# Nanobody recognition of a TonB C-terminal domain-containing protein

The target was a TonB C-terminal domain-containing protein from Bacteroidota.

Target sequence: MKTVITKTVIAVIFAAFSFTSAQADGLKDNNEKKLLTNSVKRQITYPESAKIENKTGIVLVDLFVTENGKLVINQINASDNVFKSHVEKKIEEMNKYNDYSGLIGQNLLYKFKFNLE

Starting nanobody, numbered sequentially along the chain: QVQLVESGGGSVQAGGSLRLSCAASGNISSIKAMGWFRQAPGKEREGVAALNTDGGSTYYADSVKGRFTVSLDNAKNTVYLQMNSLKPEDTALYYCAANRVFPPPYVLLPLVYDYWGQGTQVTVSA

The two are predicted to dock like this:
């Protein structure tokens, strides 16, 4: 019997622009997760149309890293479709320019809070 | 904004039962997930039970399956936790929490939830 055990998961959830990681597993996993998290922070920002309309909301997205080092959305939940579509589009754009092979087979959960200060 | 107020905590002997209540007020139409969490002294807060406010789907921590039941009264905007067959290990401060999205399988993670009550103490003596 062959069993492929995909190490599921980092339940690393952040509010807005914070990164928090438990170092339970080791420095290699932490470094690879940091690369993805930094990419997410740089590229998934407040959508301008929602900012102009004073819309706020949240998105939770579960990302899976394929064998090709690309991000696939396993699940996305958003309080408003404008934020859902924005996050989906940005993930697609991130795939054009980035390779996430350090995290192949992992799921990563991100929480985006779009608040106006 | 959403305010959550827990009640129903107390002391009980092992094997006993308690029912916790959590009344929600404010902008409750935006809430898609409600749940119960607990924190014992010296431990991290952990998910106990949660439900989807749209469809009523429920999720439970393995340690409470078969003993605890979460339910929602939409008319009163109140979520309940029926706790049966209580054990000393169930002793904790119990929190009600709510969120604007319902994200299985992550619904029992404290970081998912944006709104929190102040907590109600449950103490189970041997």
């Amino acid at each position: 019997m062959k069993t492929v055990i995909t190490k599921t998961v980092i339940a690393v959830i952040f509010a807005a622009f914070s990164f928090t990681s438990a170092q339970a597993d080791g420095l290699k996993d932490n470094n690879e997760k940091k690369l993805l998290t930094n990419s997410v922070k740089r590229q998934i920002t407040y959508p301008e149309s929602a900012k102009i309309e004073n819309k706020t909301g949240i998105v939770l997205v579960d990302l899976f890293v394929t064998e090709n080092g690309k991000l696939v959305i396993n699940q996305i939940n958003a309080s408003d479709n404008v934020f859902k579509s924005h996050v989906e589009k940005k993930i697609e754009e991130m795939n054009k320019y980035n390779d996430y092979s350090g995290l192949i087979g992992q799921n990563l959960l991100y929480k985006f809070k779009f608040n106006l200060e | 904004q959403v305010q959550l107020v827990e009640s129903g905590g107390g002391s009980v002997q092992a094997g006993g039962s308690l029912r916790l209540s959590c009344a929600a007020s404010g902008n409750i139409s935006s809430i898609k997930a409600m749940g119960w969490f607990r924190q014992a002294p010296g431990k991290e807060r952990e998910g106990v039970a949660a439900l989807n406010t749209d469809g009523g789907s429920t999720y439970y921590a393995d340690s409470v399956k078969g003993r605890f039941t979460v339910s929602l009264d939409n008319a009163k905007n109140t979520v309940y936790l029926q706790m049966n067959s209580l054990k000393p290990e169930d002793t904790a401060l119990y929190y009600c929490a709510a969120n604007r999205v319902f994200p299985p399988p992550y619904v029992l993670l404290p970081l998912v939830y944006d709104y929190w009550g102040q907590g109600t103490q449950v103490t189970v003596s041997a």

All structures here were computed, and every binding outcome is a prediction from a modelled interface, not a measurement.

## Round 1: P103F

The predicted affinity of the P103F variant came out ahead of the starting design's. Pro103, in the binder's CDR3 loop, had touched only target Asn77. Phenylalanine kept that contact and spread across the strand residues Leu60, Val61, Asp62, Gln75, Ile76 and Leu109, while the neighbouring binder Phe102 gained a backbone hydrogen bond to Asn77. The broad ring probably covered surface that proline could not reach. This variant became the template, the best design so far and the basis for further edits.

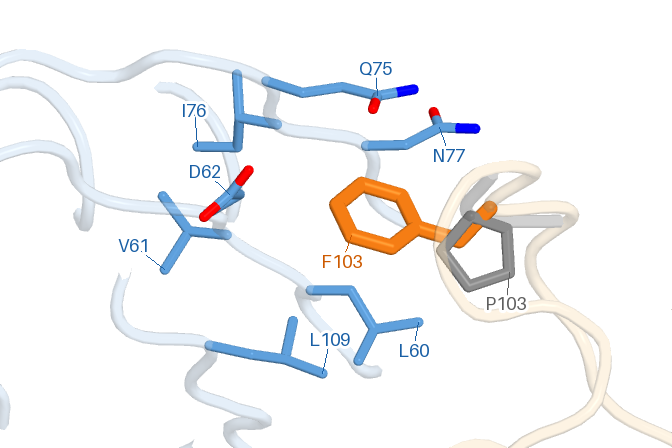
P103F beside target Leu60, Asp62, Gln75 and Asn77, with the old side chain in gray, the new one in orange and target residues in blue. The close-ups each come from a single predicted structure, whose polar contacts are dashed; the description keeps to bonds found in a majority of the models.

## Round 2: V101I

V101I appeared to have essentially no effect on predicted binding. Binder Val101 lay against target Ile58, Leu60, Asn77, Ala78 and Ser79. Isoleucine, larger by a methylene group, reached Val59 but gave up Ser79, an exchange that seemed to bring no net benefit. The template kept valine.

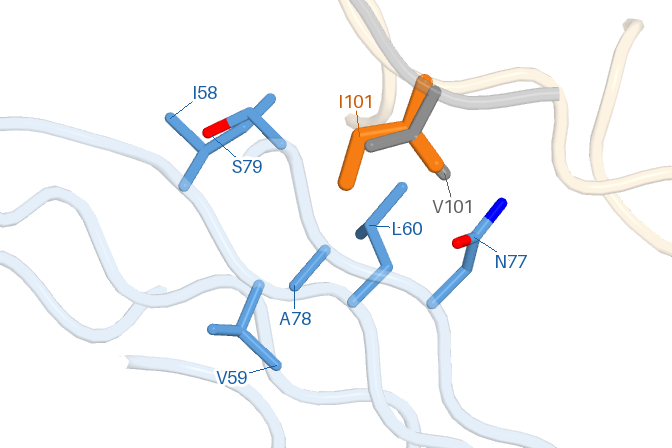
V101I with target Ile58, Val59, Leu60 and Asn77 to Ser79.

## Round 3: V101I/V112F

Next to the template, the V101I/V112F variant was predicted to bind far worse. Binder Val112 had rested against target Leu60 and made a backbone hydrogen bond to Lys111. Since Val101 also touched Leu60, enlarging both valines may have crowded that area, but the variant could not be placed reliably enough to check. Neither edit was kept.

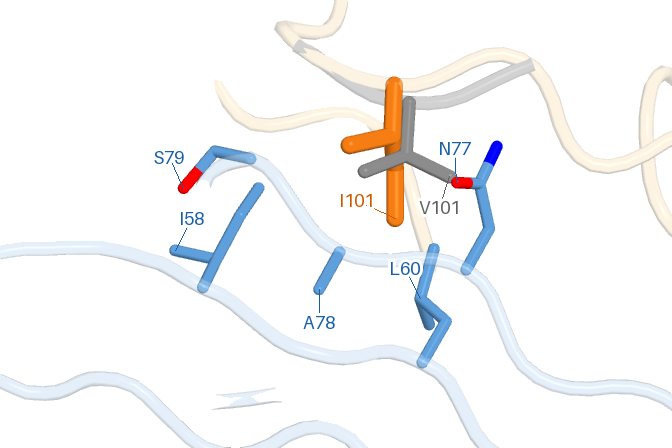
The V101I edit with target Ile58, Leu60 and Asn77 to Ser79.

## Round 4: V101I/L111Q/V112F

The computed affinity of V101I/L111Q/V112F fell far behind the template's. Binder Ile101 retained valine's partners, and Gln111 preserved leucine's backbone hydrogen bond to target Lys111. Phe112 still met target Leu60 but lacked valine's backbone bond to Lys111. That loss may have contributed, although the contacts hardly explained so large a drop. The edits were discarded.

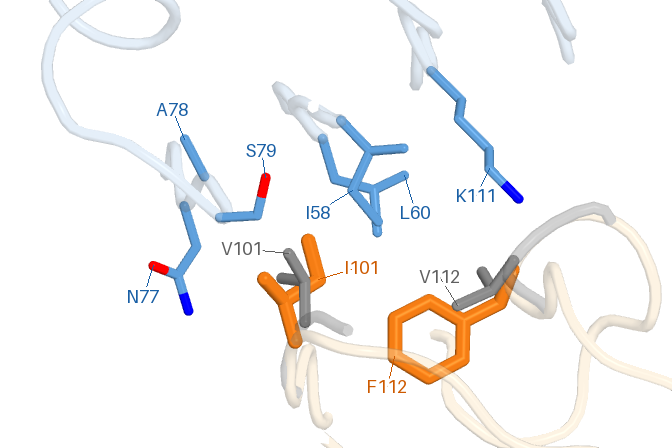
V101I and V112F with target Ile58, Leu60, Asn77 and Lys111.

## Round 5: V101Y/F102N/F103Y

V101Y/F102N/F103Y appeared to impair binding in the model, and the binder shifted on the target. Tyr101 retained only Asn77 of valine's target partners, and the backbone bond from binder position 102 moved from Asn77 to Gln75. Tyr103 formed hydrogen bonds to the backbone of target Leu60 and to Asn77.

Elsewhere, binder Leu111 gained contact with target Lys111, but Arg100 left target Ile58, Val112 lost its backbone bond, and Asp114 lost its salt bridge to target Lys113. The new polar contacts apparently did not repay these losses, and the template stood.

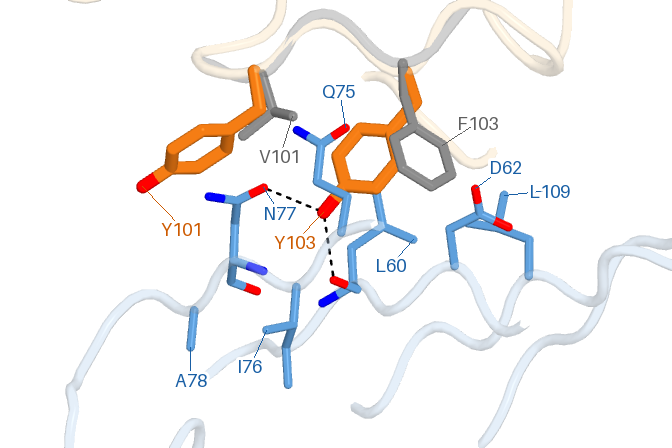
F103Y and V101Y near target Leu60, Asp62, Gln75 and Asn77, with the old binder laid onto the new pose.

## Round 6: V112F

Compared with the template, V112F alone was predicted to bind worse. The ring extended from target Leu60 to Leu109 and Lys111, but the backbone bond to Lys111 disappeared and binder Phe103 lost touch with target Leu109. In this setting, the added bulk seemed to displace existing interactions, so valine stayed.

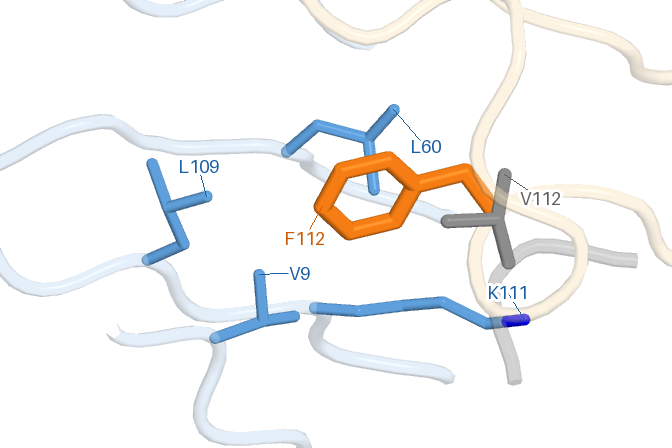
V112F with target Leu60, Leu109 and Lys111.

## Round 7: Y106R/L111G/D114G

The predicted affinity of Y106R/L111G/D114G came out far behind, and no dependable binding arrangement emerged. In the template, binder Tyr106 lay against target Phe19, Asp62 and Leu109 and hydrogen-bonded to Asp62. Binder Leu111 bonded through its backbone to target Lys111, and Asp114 formed salt bridges with Lys111 and Lys113. The edits removed a ring and a negative charge and probably loosened the loop, but their effects could not be separated. None was retained.

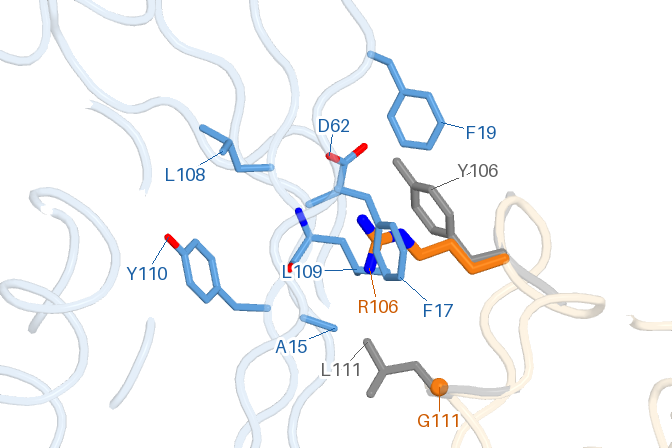
Y106R and L111G near target Phe19, Asp62 and Leu109, with the variant laid onto the earlier design's pose.

## Round 8: F103V/L109F

F103V/L109F appeared to impair predicted binding severely, leaving the binder's position uncertain. Binder Phe103 had spanned the surface from target Leu60 to Asn77, and the binder's own Leu109 had touched target Phe17. Valine was probably too short to replace the ring at 103, though the larger residue at 109 could also have interfered. The template was unchanged.

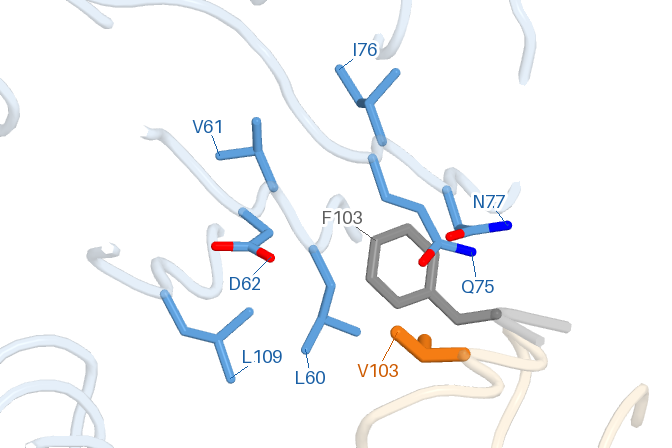
The F103V edit with target Leu60, Asp62, Gln75, Asn77 and Leu109.

## Round 9: V101I/L111Q

Next to the template, V101I/L111Q was expected to bind about equally well. Binder Ile101 again traded target Ser79 for Val59. Gln111 kept the backbone bond to target Lys111, an interaction that needs no particular side chain, and added contact with Phe14. The edits were not adopted, but the comparison with round 4 showed that adding V112F to this pair was very costly in the model.

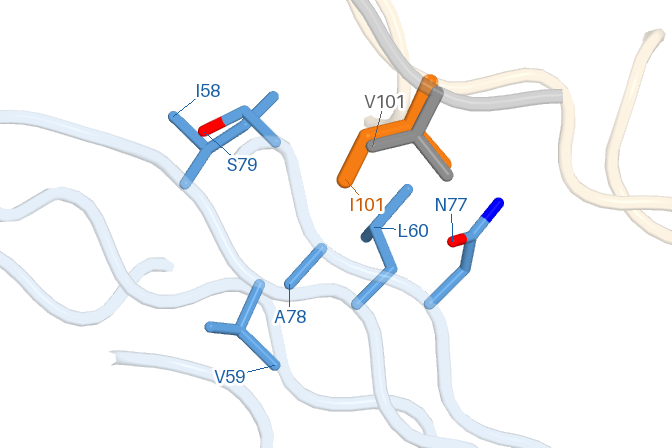
The V101I edit with target Ile58, Val59, Leu60 and Asn77 to Ser79.

## Round 10: F103Y/P104N

The modelled affinity of F103Y/P104N fell far behind the template's, and the complex could not be predicted with confidence. Binder Pro104 had only grazed target Gln75, but its rigidity may have helped position Phe103. Tyrosine also added a hydroxyl that would need a partner if buried. Either edit could have been responsible, and both were dropped.

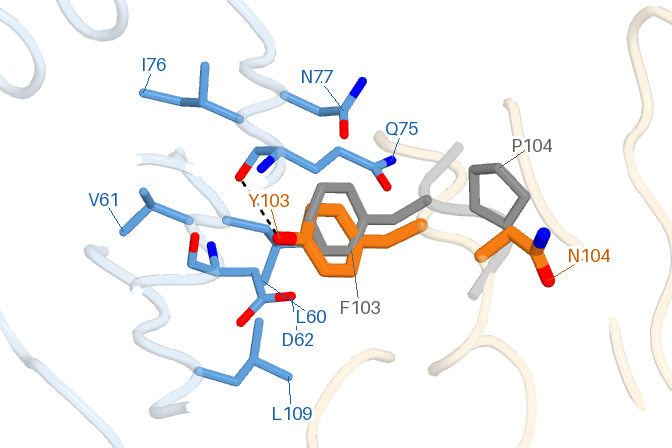
F103Y and P104N with target Leu60, Asp62, Gln75 and Asn77.

## Round 11: D114Y

D114Y appeared to impair predicted binding sharply, and the model found no trustworthy placement for the variant. Binder Asp114 had paired its carboxylate with target Lys111 and Lys113, which a neutral tyrosine cannot do. This single edit, like the glycine-bearing variant in round 7, suggested that the negative charge mattered. Aspartate was kept.

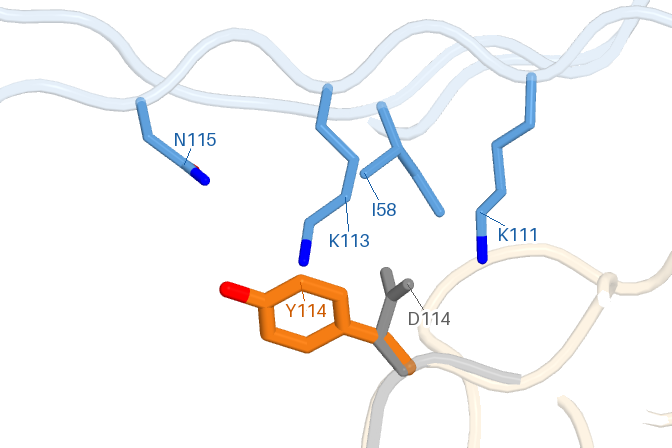
D114Y near target Lys111 and Lys113, with the variant laid onto the earlier design's pose.

## Round 12: F102W/L111Q/V112F

Set beside the template, F102W/L111Q/V112F was predicted to bind better. Binder Trp102 kept the backbone bond to target Asn77, and Gln111 kept its bond to Lys111 while reaching Phe17. Phe112 lost valine's backbone bond but lay against target Phe17, Leu60, Leu109 and Lys111, and Phe103 again gave up target Leu109.

V112F had been unfavorable alone, so its effect apparently depended on its neighbours. The new contacts with Phe17 may have helped, but no edit could be credited individually. All three entered the template.

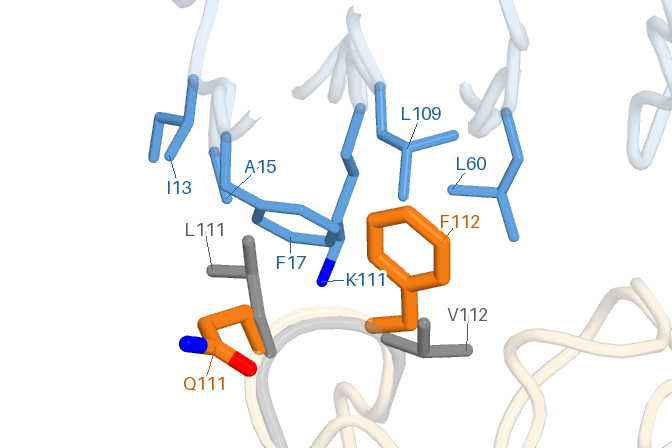
V112F and L111Q with target Phe17, Leu60, Leu109 and Lys111.

## Round 13: V101I

The predicted affinity of V101I came out behind that of the new template. Isoleucine touched the same target residues as valine, yet binder Phe112 lost contact with target Lys111 while Phe103 regained Leu109. Together with rounds 2 to 4, 6 and 9, this suggested that isoleucine at 101 was tolerated with valine at 112 but not with phenylalanine, perhaps because both positions bordered target Leu60. Val101 remained.

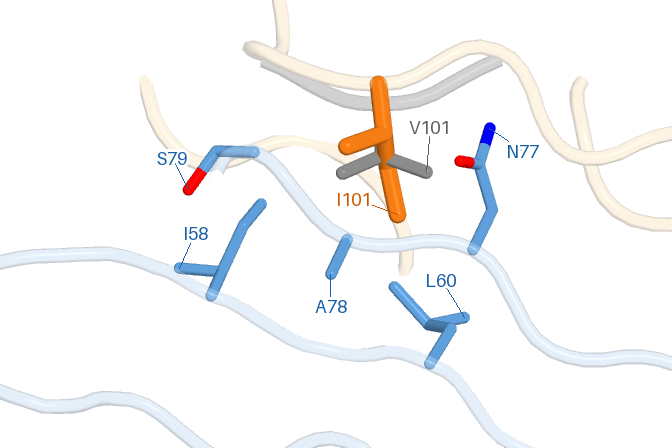
V101I with target Ile58, Leu60 and Asn77 to Ser79, with the old binder laid onto the new pose.

## Round 14: R100D/F112V

R100D/F112V appeared to leave predicted binding about the same. Binder Asp100 touched target Ile58 as arginine had, despite the reversed charge. Val112 surrendered the ring's contacts but recovered the backbone bond to target Lys111, and Phe103 regained target Leu109. Gains and losses may have cancelled, and the template was retained.

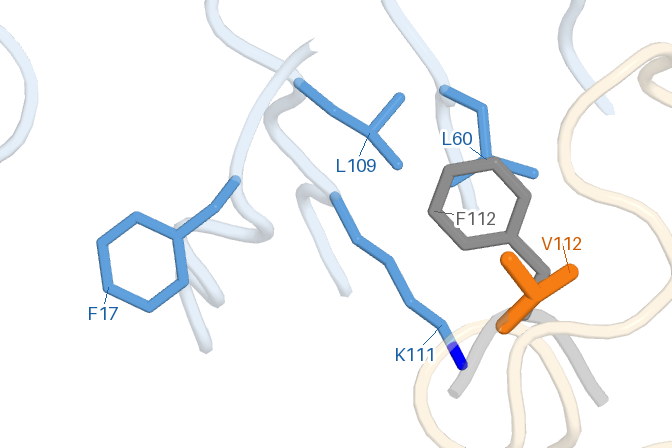
The F112V edit with target Phe17, Leu60, Leu109 and Lys111.

## Round 15: F112H

Next to the template, F112H was predicted to bind worse. Histidine only brushed target Leu60 and Lys111 and no longer met Phe17 or Leu109, although binder Phe103 recovered the latter. The smaller, more polar ring seemed to offer neither phenylalanine's hydrophobic coverage nor the backbone bond seen with valine. Phe112 stayed.

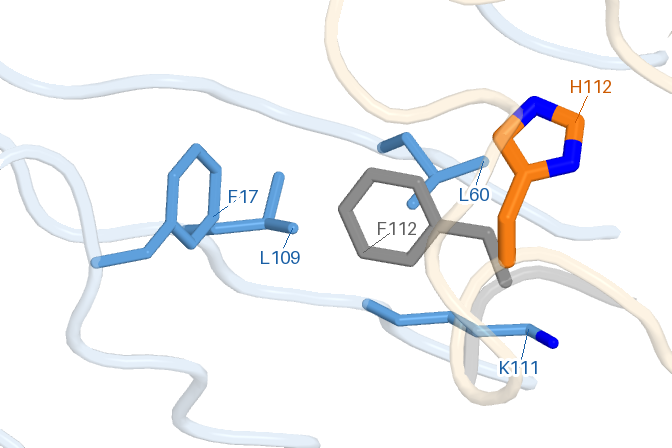
F112H with target Phe17, Leu60, Leu109 and Lys111.

## Round 16: N99F

The computed affinity of N99F came out behind the template's. Binder Asn99 had made only glancing contact with target Ile58 and Leu60, whereas phenylalanine pressed against both and against Lys111. Binder Phe103 also regained target Leu109, and Phe112 formed a backbone bond to Lys111. These added contacts did not explain the decline, and the edit was set aside.

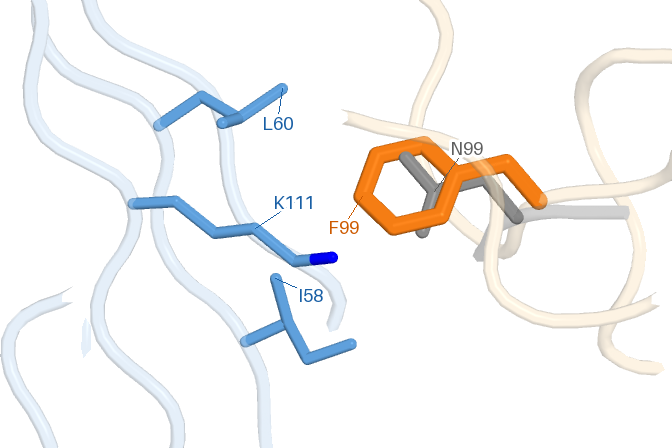
N99F with target Ile58, Leu60 and Lys111.

## Round 17: V101T/F112I

V101T/F112I appeared to impair binding greatly in the model. Binder Thr101 kept target Ile58, Asn77 and Ala78 but lost Leu60 and Ser79. Ile112 touched target Phe14 and Leu60 and bonded to Lys111 through its backbone, giving up Phe17 and Leu109, while Phe103 regained the latter. Threonine puts a hydroxyl in place of a valine methyl, plausibly a poor match for Leu60, but it was not tried alone. Neither edit was carried forward.

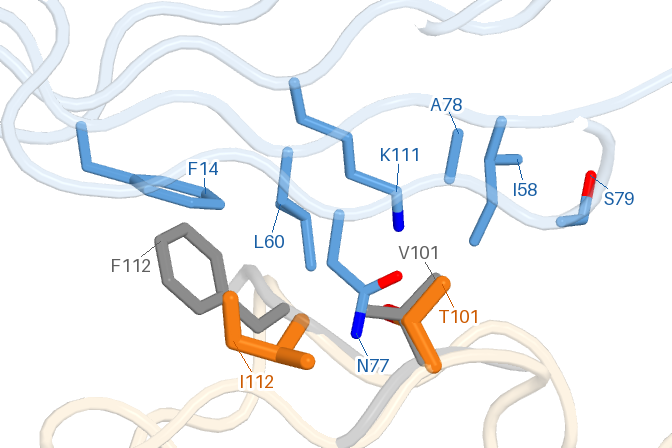
V101T and F112I with target Phe14, Ile58, Leu60, Asn77 and Lys111.

## Round 18: N99L/R100D

Compared with the template, N99L/R100D was predicted to bind better. Binder Leu99 settled against target Ile58, while Asp100 only skimmed Ile58 and Ser79. The backbone bond to target Lys111 was lost from binder Gln111 and gained by Phe112. Leucine may have suited Ile58 without phenylalanine's bulk, and replacing arginine with aspartate may have favored a lysine-bearing surface. Neither explanation was tested in isolation, and both edits were kept.

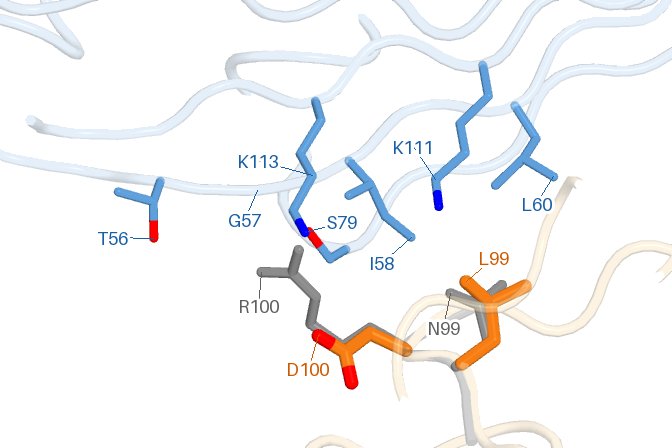
R100D and N99L with target Ile58, Ser79, Lys111 and Lys113.

## The final design

The best design overall carried N99L/R100D/F102W/P103F/L111Q/V112F. It was predicted to bind far better than the starting nanobody, with a confidently modelled interface.

Final sequence: QVQLVESGGGSVQAGGSLRLSCAASGNISSIKAMGWFRQAPGKEREGVAALNTDGGSTYYADSVKGRFTVSLDNAKNTVYLQMNSLKPEDTALYYCAALDVWFPPYVLLPQFYDYWGQGTQVTVSA

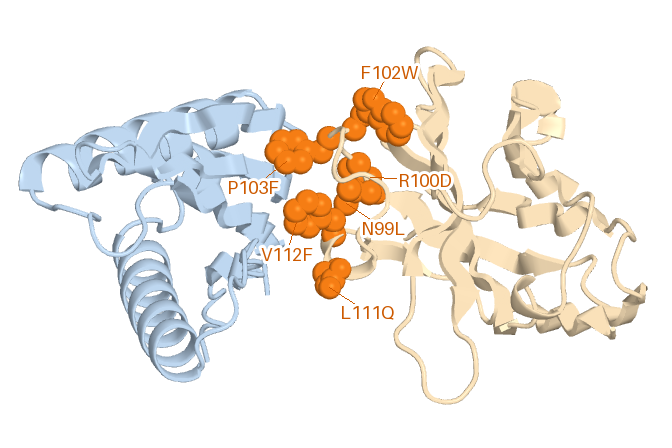
The whole final complex, with the target in pale blue, the binder in pale orange and side chains that differ from the start as orange spheres.

## What the target wants from a binder

The predictions favored a CDR3 that covered the target's strands around Ile58, Leu60 and Asn77 with well-fitted nonpolar side chains. Binder position 103 was best served by phenylalanine, the only edit to improve predicted binding on its own. Position 101 favored the compact valine. Leucine at 99 beside target Ile58, accompanied by Asp100, was favored, whereas phenylalanine at 99 was not.

Polar interactions framed this surface. The predictions supported keeping binder Asp114 opposite target Lys111 and Lys113. The final model also retained Tyr106 against target Asp62 and Leu109, and backbone bonds from Trp102 to Asn77, Pro104 to Gln75 and Phe112 to Lys111. Phenylalanine at 112, lying against target Phe14, Leu60, Leu109 and Lys111, was favored only in the company of Trp102 and Gln111.

The predictions argued against removing the charge at 114, placing histidine at 112, or pairing Ile101 with Phe112. Variants with tyrosine or threonine at 101, or tyrosine or valine at 103, also fared poorly, though always alongside other edits. Added contacts were no guarantee of better predicted binding, and the value of a larger side chain depended on the rest of the loop.